# Fitting a Minibinder to an Exposed Strand of a Cystatin-like Protein

The target is a cystatin-like protein from the rattlesnake *Crotalus tigris*. The binder is a 91-residue minibinder with one strand and three helices.

Target sequence: MMHSQMPVRSLLCALLMLPLGMPQGLVELRLSDQGVQQAAAFAVQEYNDGRQDAPSFFKKLRVVYAQSPVNFPNVYHLTIALVQTACIKRPGTTMAYVKIQQCPLFPGQPQVNCYFKITSYHGDTMSLDVQMCLDSIDTNVQWTPEHRHL

Starting binder sequence: RRRRRRYRFSFNMNERVAARMSYEDFARMRREFRNFMRYFVRALRAERDDDDDDDDRDRDGGLSREDEELLDEFRREFRRQLRRRFDRRRQ

This is the structural model for those sequences.
Amino acid sequence: MMHSQMPVRSLLCALLMLPLGMPQGLVELRLSDQGVQQAAAFAVQEYNDGRQDAPSFFKKLRVVYAQSPVNFPNVYHLTIALVQTACIKRPGTTMAYVKIQQCPLFPGQPQVNCYFKITSYHGDTMSLDVQMCLDSIDTNVQWTPEHRHL
Amino acid sequence: RRRRRRYRFSFNMNERVAARMSYEDFARMRREFRNFMRYFVRALRAERDDDDDDDDRDRDGGLSREDEELLDEFRREFRRQLRRRFDRRRQ
């Protein structure tokens, strides 16, 4: 448990003396934090909105890490593992995050790892500032039935 | 037989953020990318711990040569996309 009786200068000195590999100026957040949960839900919705090429919704498997800058606690750095589900997207419709998270998985569906930087504003408004994702391209399993020649 | 499986790196940045990027913001983006790659490596390792196939775990923490080549490809693609997206007005 942190005791926050240190003055600001002592905190800066402690940050300069951080152990190996710790990013300067970032604080780990608990994954149960309400802000983390809200930001993760927003991230999943933004990801699905951007993946118009995918026939079904992706859901969150887990938040790998959640961090926030010391000086900007309304900014969230999330790394999330996402997986494709059996819930088919329908044109012109959206699905609520709670519903997406209840979708069953198809075994063997590709997993996607994404970083999200999200800023939270007053009134539950959020913006996606940065998204970086890595996924496998499904080149050997095309959705067309004519894919027999490589 | 040559592997044809490709990995897609995608990078998206809010337009207002991109329009206001300074050299300091560029440096910050590189640090954020490096931090993501560290956690991405951890995610890959966690998935392999459930797998009995560990023949490519070398002496230095379990990254295979294929994993290292993949990470290098991502670093190059990140730099390319970041430069292409944000360098127009801030060179």
């Amino acid at each position: 448990m942190m005791h926050s009786q240190m003055p600001v200068r002592s905190l800066l000195c402690a940050l300069l003396m951080l152990p190996l590999g710790m990013p300067q100026g970032l604080v780990e957040l608990r994954l149960s934090d309400q802000g983390v949960q809200q930001a993760a839900a927003f991230a999943v919705q933004e990801y699905n909105d951007g993946r118009q090429d995918a026939p079904s919704f992706f859901k969150k498997l887990r938040v790998v890490y959640a961090q926030s800058p010391v000086n900007f606690p309304n900014v969230y750095h999330l790394t999330i593992a996402l997986v494709q589900t059996a819930c088919i997207k329908r044109p012109g419709t959206t699905m609520a995050y709670v519903k997406i998270q209840q979708c069953p998985l198809f075994p063997g569906q590709p997993q996607v790892n994404c970083y999200f930087k999200i800023t939270s504003y007053h009134g539950d408004t959020m913006s996606l500032d940065v998204q970086m994702c890595l996924d496998s391209i499904d080149t050997n399993v095309q959705w067309t039935p004519e894919h027999r020649h490589l | 037989r040559r592997r044809r499986r490709r990995y897609r790196f995608s990078f998206n940045m809010n337009e207002r953020v991109a329009a206001r990027m300074s050299y300091e913001d560029f440096a910050r983006m590189r640090r954020e990318f490096r931090n993501f790659m560290r956690y991405f490596v951890r995610a890959l390792r966690a998935e392999r711990d459930d797998d009995d196939d560990d023949d490519d775990r070398d002496r230095d923490g379990g990254l295979s040569r294929e994993d290292e080549e993949l990470l290098d490809e991502f670093r190059r693609e990140f730099r390319r996309q970041l430069r292409r997206r944000f360098d127009r007005r801030r060179q």

The site poses a mixed chemical problem. Along the target strand from Leu128 to Ser136, oily side chains (Val130, Met132, Leu134) alternate with polar or charged ones (Asp129, Gln131, Asp135). A good partner must satisfy the strand's backbone, cover its greasy face and respect the charges around it. The starting binder lays its own strand, residues 7 to 13, alongside this one, and packs phenylalanines from helices 2 and 3 over Met132 and Leu134.

Every structure and every verdict on binding here is computed, not measured in a laboratory. Each candidate carries one mutation and is compared with the reference, the best design so far.

## 1. Arginine 16 to valine

Arg16 sits on the binder's helix 1 and makes no steady contact with the target. The mutation replaces a long, positively charged side chain with a short, oily one.

The mutation is predicted to be harmful, so the starting design stays the reference. Val16 makes no steady contact either, so the interface doesn't explain the loss.

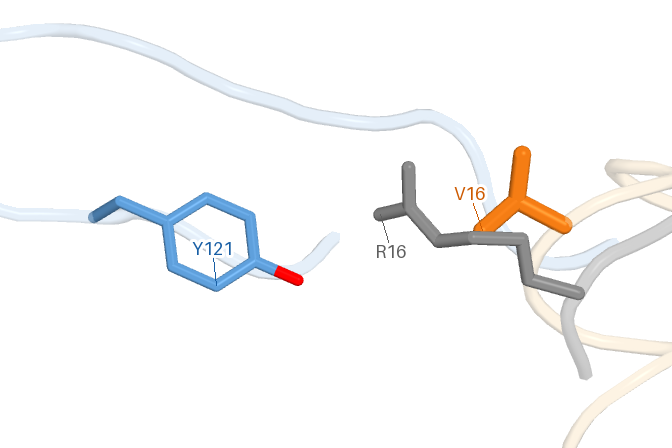
Arginine 16 to valine in close-up, with the old side chain in gray, the new one in orange and the target's Tyr121 in blue. These views use one predicted model apiece and draw its polar contacts as dashes; the text goes by what most predictions agree on, which may be fewer bonds.

## 2. Tyrosine 7 to lysine

Tyr7 opens the binder's strand, where its ring rests against the target's Ser136. Lysine trades that aromatic surface for a flexible chain with a positive charge.

This candidate is predicted to weaken binding severely, and the reference is unchanged. The pose shifts: Lys7 now lies against the target's Leu134, and Phe74 gains Met132, but Phe9 loses Met132 and Phe36 loses Thr79 and Asn113. A likely reason is that a charged side chain is a poor match for oily Leu134.

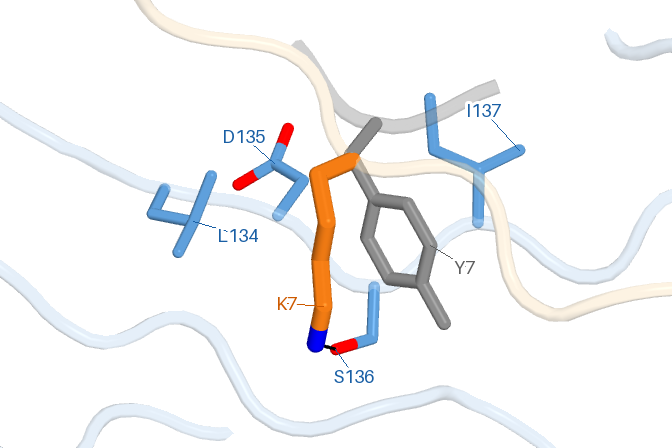
Tyrosine 7 to lysine, shown with the target's Leu134, Asp135, Ser136 and Ile137.

## 3. Arginine 8 to lysine

Arg8, on the binder's strand, does several things at once. Its backbone hydrogen-bonds with the target's Asp135, its side chain forms a salt bridge with the same residue, and it packs against Ile137. It also sits close to the target's Arg51, which carries the same positive charge.

The mutation is predicted to be helpful, and the lysine version becomes the new reference. Lys8 keeps the backbone hydrogen bond and the contact with Ile137 but loses the salt bridge. The close approach to Arg51 is gone too, and relief from that repulsion may outweigh the lost attraction.

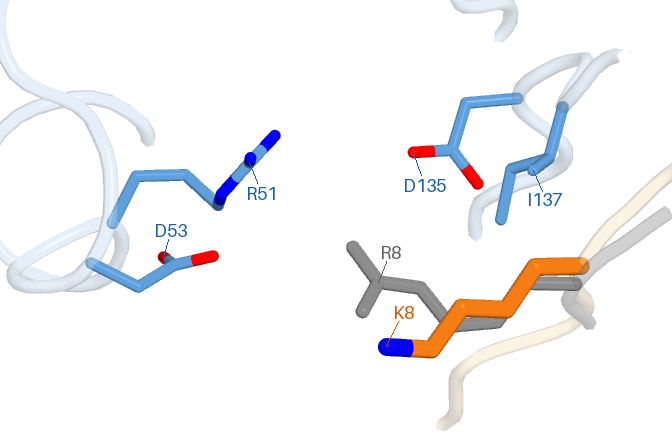
Arginine 8 to lysine, shown with the target's Arg51, Asp53, Asp135 and Ile137.

## 4. Arginine 6 to alanine

Arg6 lies in the loop just before the binder's strand. Its backbone hydrogen-bonds with the target's Ile137, and its side chain packs against Thr139. Alanine removes nearly all of that side chain.

The predicted effect is negative, and the reference keeps its arginine. The pose shifts, the hydrogen bond disappears, and Ala6 only grazes Asp135, Ser136 and Thr139. Elsewhere, Met37 picks up a contact with Leu134. Alanine probably offers too little surface to hold this end of the strand in place.

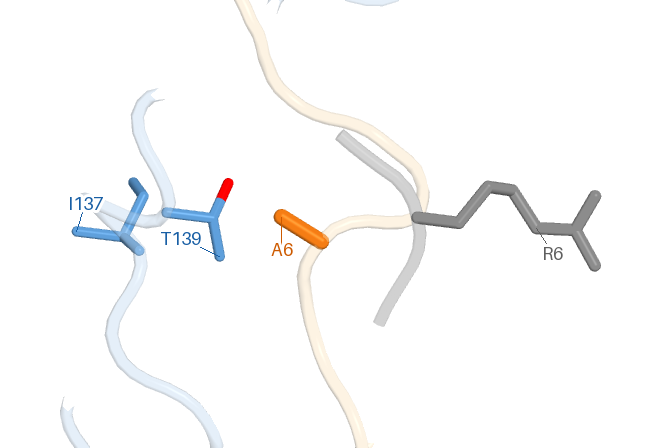
Arginine 6 to alanine, shown with the target's Ile137 and Thr139.

## 5. Glutamate 32 to lysine

Glu32, on helix 2, packs against the target's His77, Tyr115 and Lys117. It also hydrogen-bonds to Tyr115 and forms a salt bridge with Lys117. Lysine reverses its charge.

Binding is predicted to weaken greatly, so glutamate stays in the reference. Lys32 keeps only its packing on Tyr115. The simplest inference is electrostatic: a positive side chain is unwelcome beside the target's Lys117.

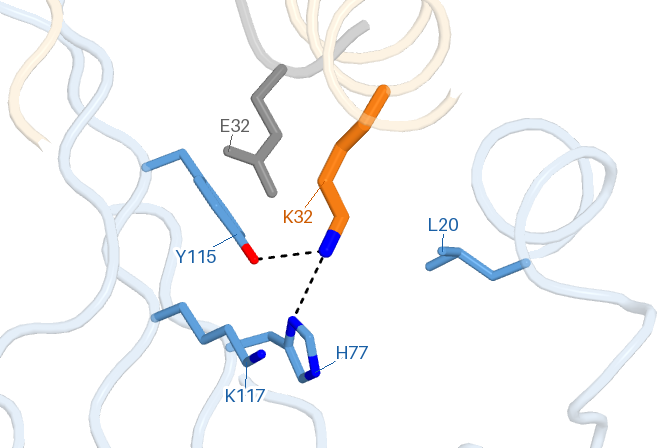
Glutamate 32 to lysine, shown with the target's Leu20, His77, Tyr115 and Lys117.

## 6. Phenylalanine 11 to tyrosine

Phe11 sits mid-strand on the binder and packs against the target's Met132. Tyrosine keeps the ring and adds a single polar hydroxyl.

For so small an edit, the predicted harm is large, and the reference stands. The model doesn't settle on a trustworthy placement for this variant, so its contacts can't be read. One possibility is that the hydroxyl is poorly tolerated against an oily surface.

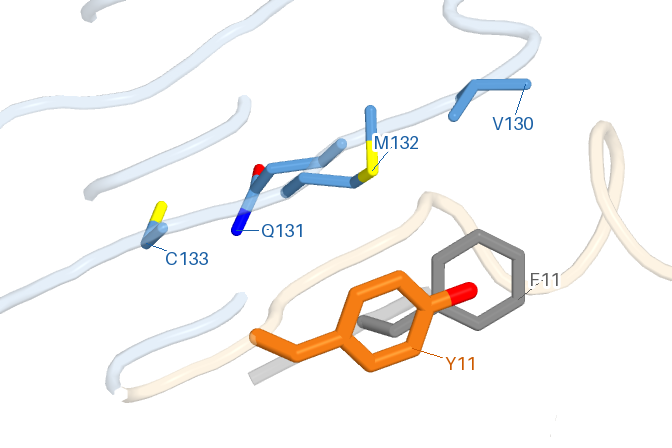
Phenylalanine 11 to tyrosine, laid onto the earlier design's pose, with the target's Val130, Gln131, Met132 and Cys133.

## 7. Arginine 28 to glutamine

Arg28 is on helix 2, one turn before Glu32, and has no steady contact with the target. Glutamine is shorter and uncharged, though still polar.

The mutation is predicted to be helpful, and the reference now carries Gln28 alongside Lys8. The new side chain makes only slight contact with the target's Leu26 and His77. Phe11 gains packing on Val130, while Glu32 gives up its salt bridge with Lys117. These mixed changes don't clearly account for the gain.

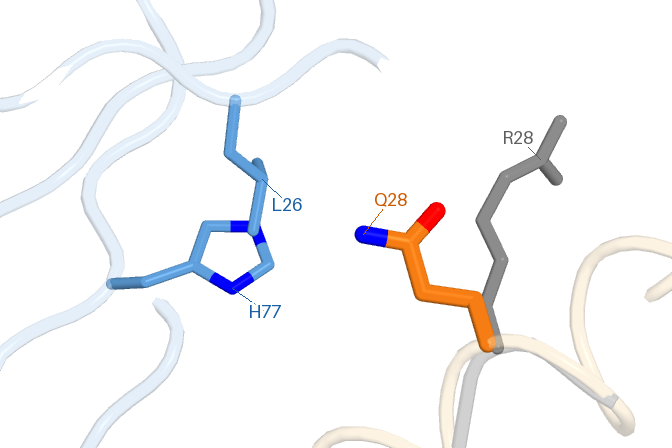
Arginine 28 to glutamine, with the old binder laid onto the new pose and the target's Leu26 and His77 drawn.

## 8. Serine 10 to threonine

Ser10 is a strand residue whose backbone hydrogen-bonds with the target's Cys133. Threonine keeps the hydroxyl and adds a methyl group.

The mutation is predicted to be harmless but no improvement, so serine remains in the reference. The backbone hydrogen bond survives intact. Since that bond doesn't depend on the side chain, an even result is reasonable.

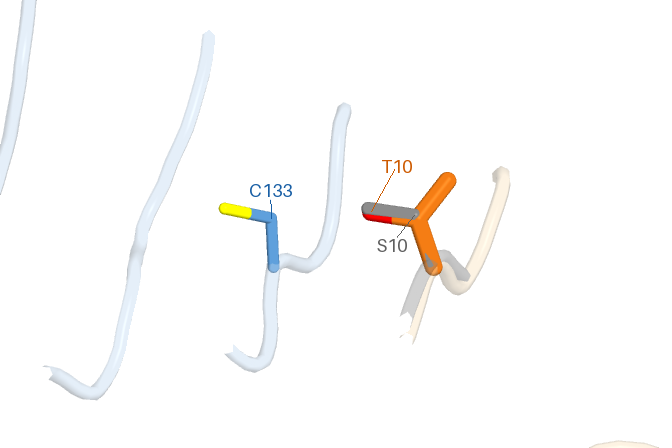
Serine 10 to threonine, shown with the target's Cys133.

## 9. Arginine 57 to proline

Arg57 belongs to a binder loop and makes no steady contact with the target. Proline removes its charge and stiffens the backbone.

Predicted binding is essentially level with the reference, which is kept. Pro57 doesn't touch the target steadily either, which fits a position remote from the interface.

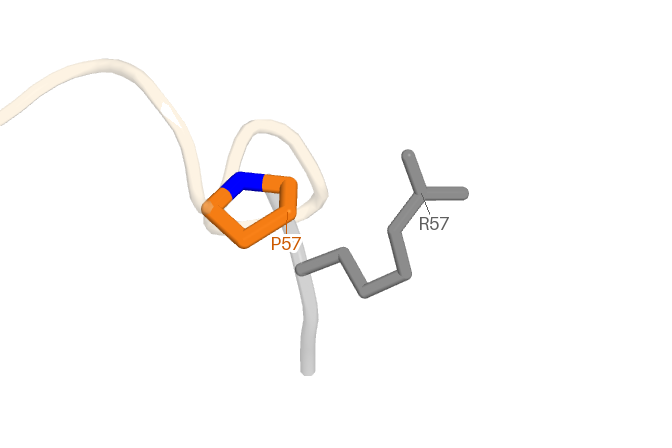
Arginine 57 to proline, with the old binder laid onto the new pose and no target residue close enough to draw.

## 10. Glutamate 47 to serine

Glu47, toward the end of helix 2, sits near the target's Asp138, so two negative charges face each other. Serine is small and neutral.

The predicted effect is neutral, and the reference retains Glu47. Ser47 escapes the like charge but makes only glancing contact with the target's Asn140 and Val141. Perhaps the original repulsion was too mild to matter much.

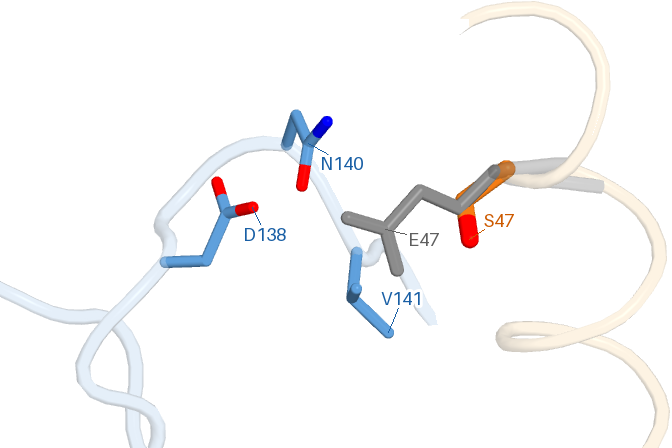
Glutamate 47 to serine, shown with the target's Asp138, Asn140 and Val141.

## 11. Phenylalanine 33 to threonine

Phe33 projects from helix 2 onto the target's Met132. Threonine is much smaller, partly polar and has no ring.

This candidate is predicted to be very harmful, leaving the reference as it was. Thr33 makes no steady contact and the pose shifts. Met29 loses Met132, Glu32 loses Tyr115, and Phe36 loses Asn113. New contacts appear, from Tyr7 to Leu134 and Phe40 to Asn113, and Glu32 regains its salt bridge with Lys117, but they don't compensate. The likely cause is the loss of a large oily surface over Met132.

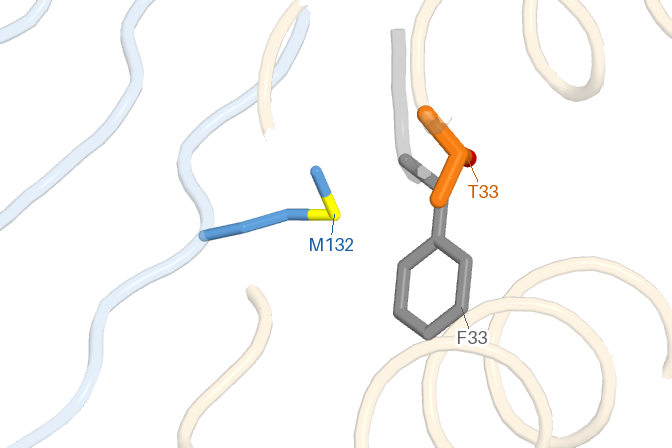
Phenylalanine 33 to threonine, shown with the target's Met132.

## 12. Glutamate 32 to alanine

In the current reference, Glu32 packs against the target's His77 and Tyr115. Alanine removes both its charge and most of its length.

Binding is predicted to weaken strongly, and glutamate is kept. Ala32 still touches His77 and Tyr115, but only in a shifted pose. Gln28 reaches Pro69, and Asn35 gains packing on Tyr65 and a hydrogen bond to Gln67. In exchange, Met29 loses Met132, and Phe36 loses Met132 and Cys133. Losing the negative charge near Lys117 may contribute, as it may have with lysine.

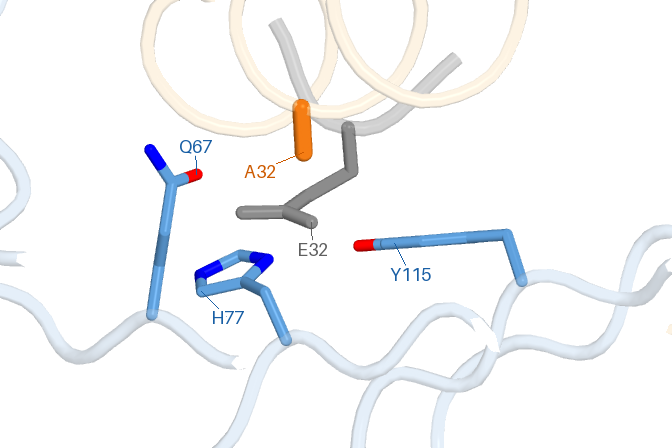
Glutamate 32 to alanine, with the old binder laid onto the new pose and the target's Gln67, His77 and Tyr115 drawn.

## 13. Glutamate 32 to aspartate

The same Glu32, with the same contacts to the target's His77 and Tyr115, now becomes aspartate. The negative charge stays, but the side chain is shorter.

The mutation is predicted to be harmful, though less so than lysine or alanine here, and the reference holds. Asp32 keeps Tyr115 but loses His77, and Phe11 loses Val130. This suggests that charge alone isn't enough and that glutamate's extra reach matters.

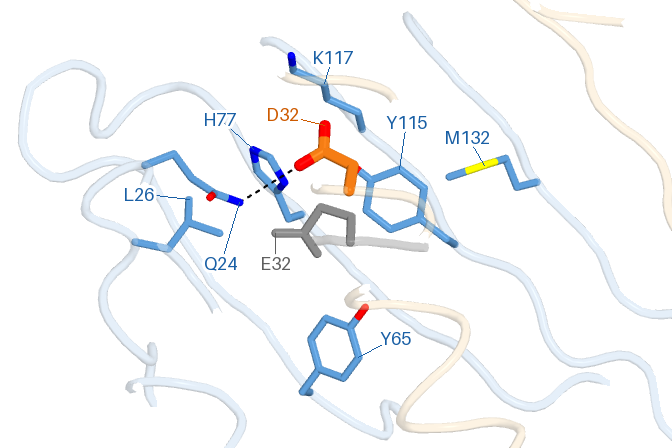
Glutamate 32 to aspartate, shown with the target's Gln24, Leu26, Tyr65, His77, Tyr115, Lys117 and Met132.

## 14. Asparagine 35 to arginine

Asn35, on helix 2, only brushes the target's Tyr65. Arginine is longer and positively charged.

The predicted effect is negligible, so asparagine stays. Arg35 does pack on Tyr65 and hydrogen-bond to Gln67, yet these additions bring no predicted gain. Perhaps the cost of pinning down a long, flexible side chain offsets them.

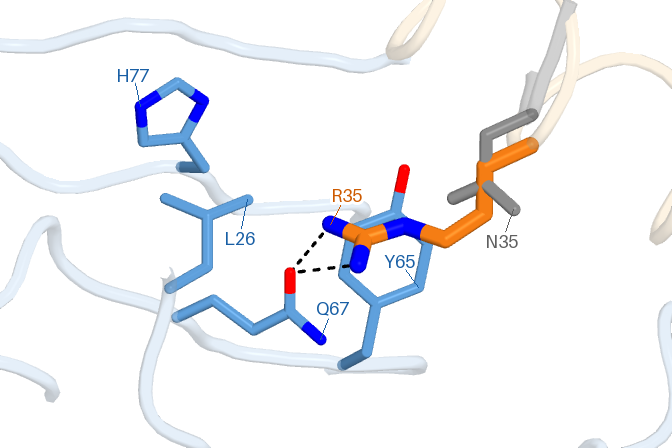
Asparagine 35 to arginine, shown with the target's Leu26, Tyr65, Gln67 and His77.

## 15. Arginine 2 to lysine

Arg2 lies near the start of the binder, in a loop without steady target contact. Lysine preserves its positive charge.

The swap is predicted to be harmless, with no advantage over the reference, which is unchanged. Lys2 makes no steady contact either, so little difference would be expected.

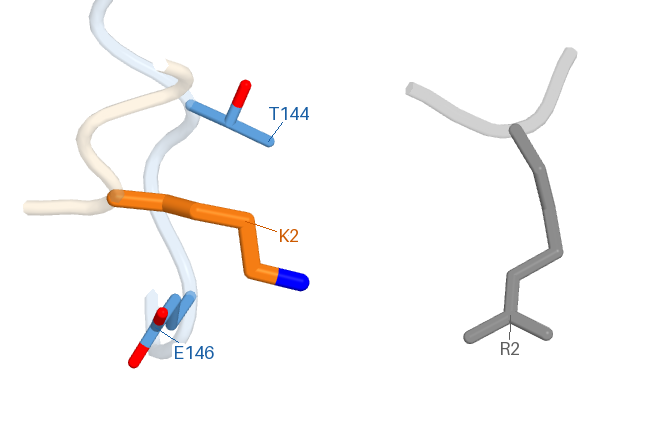
Arginine 2 to lysine, with the old binder laid onto the new pose and the target's Thr144 and Glu146 drawn.

## 16. Arginine 38 to lysine

Arg38, on helix 2, forms a salt bridge with the target's Glu146. Lysine is also positively charged.

Predicted binding stays about the same, and the reference keeps arginine. Lys38 makes the same salt bridge, which suggests that positive charge is the main requirement here.

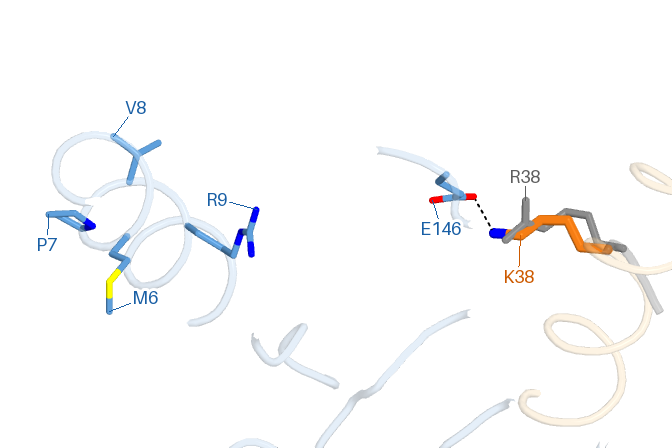
Arginine 38 to lysine, shown with the target's Met6, Pro7, Val8, Arg9 and Glu146.

## The best design

The overall best design is the starting binder with two mutations, arginine 8 to lysine and arginine 28 to glutamine. It is predicted to bind far more strongly than the start, and its modelled interface is confident.

Final binder sequence: RRRRRRYKFSFNMNERVAARMSYEDFAQMRREFRNFMRYFVRALRAERDDDDDDDDRDRDGGLSREDEELLDEFRREFRRQLRRRFDRRRQ

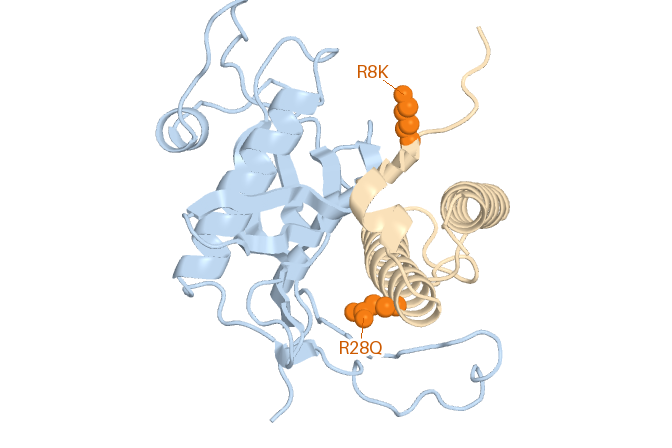
The whole final complex, with the target in pale blue, the binder in pale orange and the side chains that differ from the start as orange spheres.

## What this target wants from a binder

The predictions favor a strand that pairs with the target's exposed strand. In the final model, the backbones of binder residues 6, 8, 10, 12 and 14 hydrogen-bond with Ile137, Asp135, Cys133, Gln131 and Asp129. Position 10 accepts serine or threonine equally, position 8 favors lysine over arginine, and position 6 favors arginine over alanine.

Over Met132 and its oily neighbors, the predictions favor large, greasy side chains. Phe11 and Phe33 both lose badly to the more polar replacements tried. Phe36 has the broadest contacts in the final model, reaching from Thr79 to Trp143, but it was never mutated, so its importance is only inferred. At position 7, tyrosine is strongly preferred to lysine.

Charge needs matching to place. Position 32, facing His77 and Tyr115 with Lys117 nearby, favors glutamate over aspartate, alanine and lysine. Position 38 works with either positive side chain opposite Glu146.

What the predictions advise against is a positive charge at position 32, polar groups among the core phenylalanines, and truncation at position 6. They also caution against counting contacts: arginine at 35 adds some without benefit, while positions 16 and 28 affect the prediction with little or no direct contact.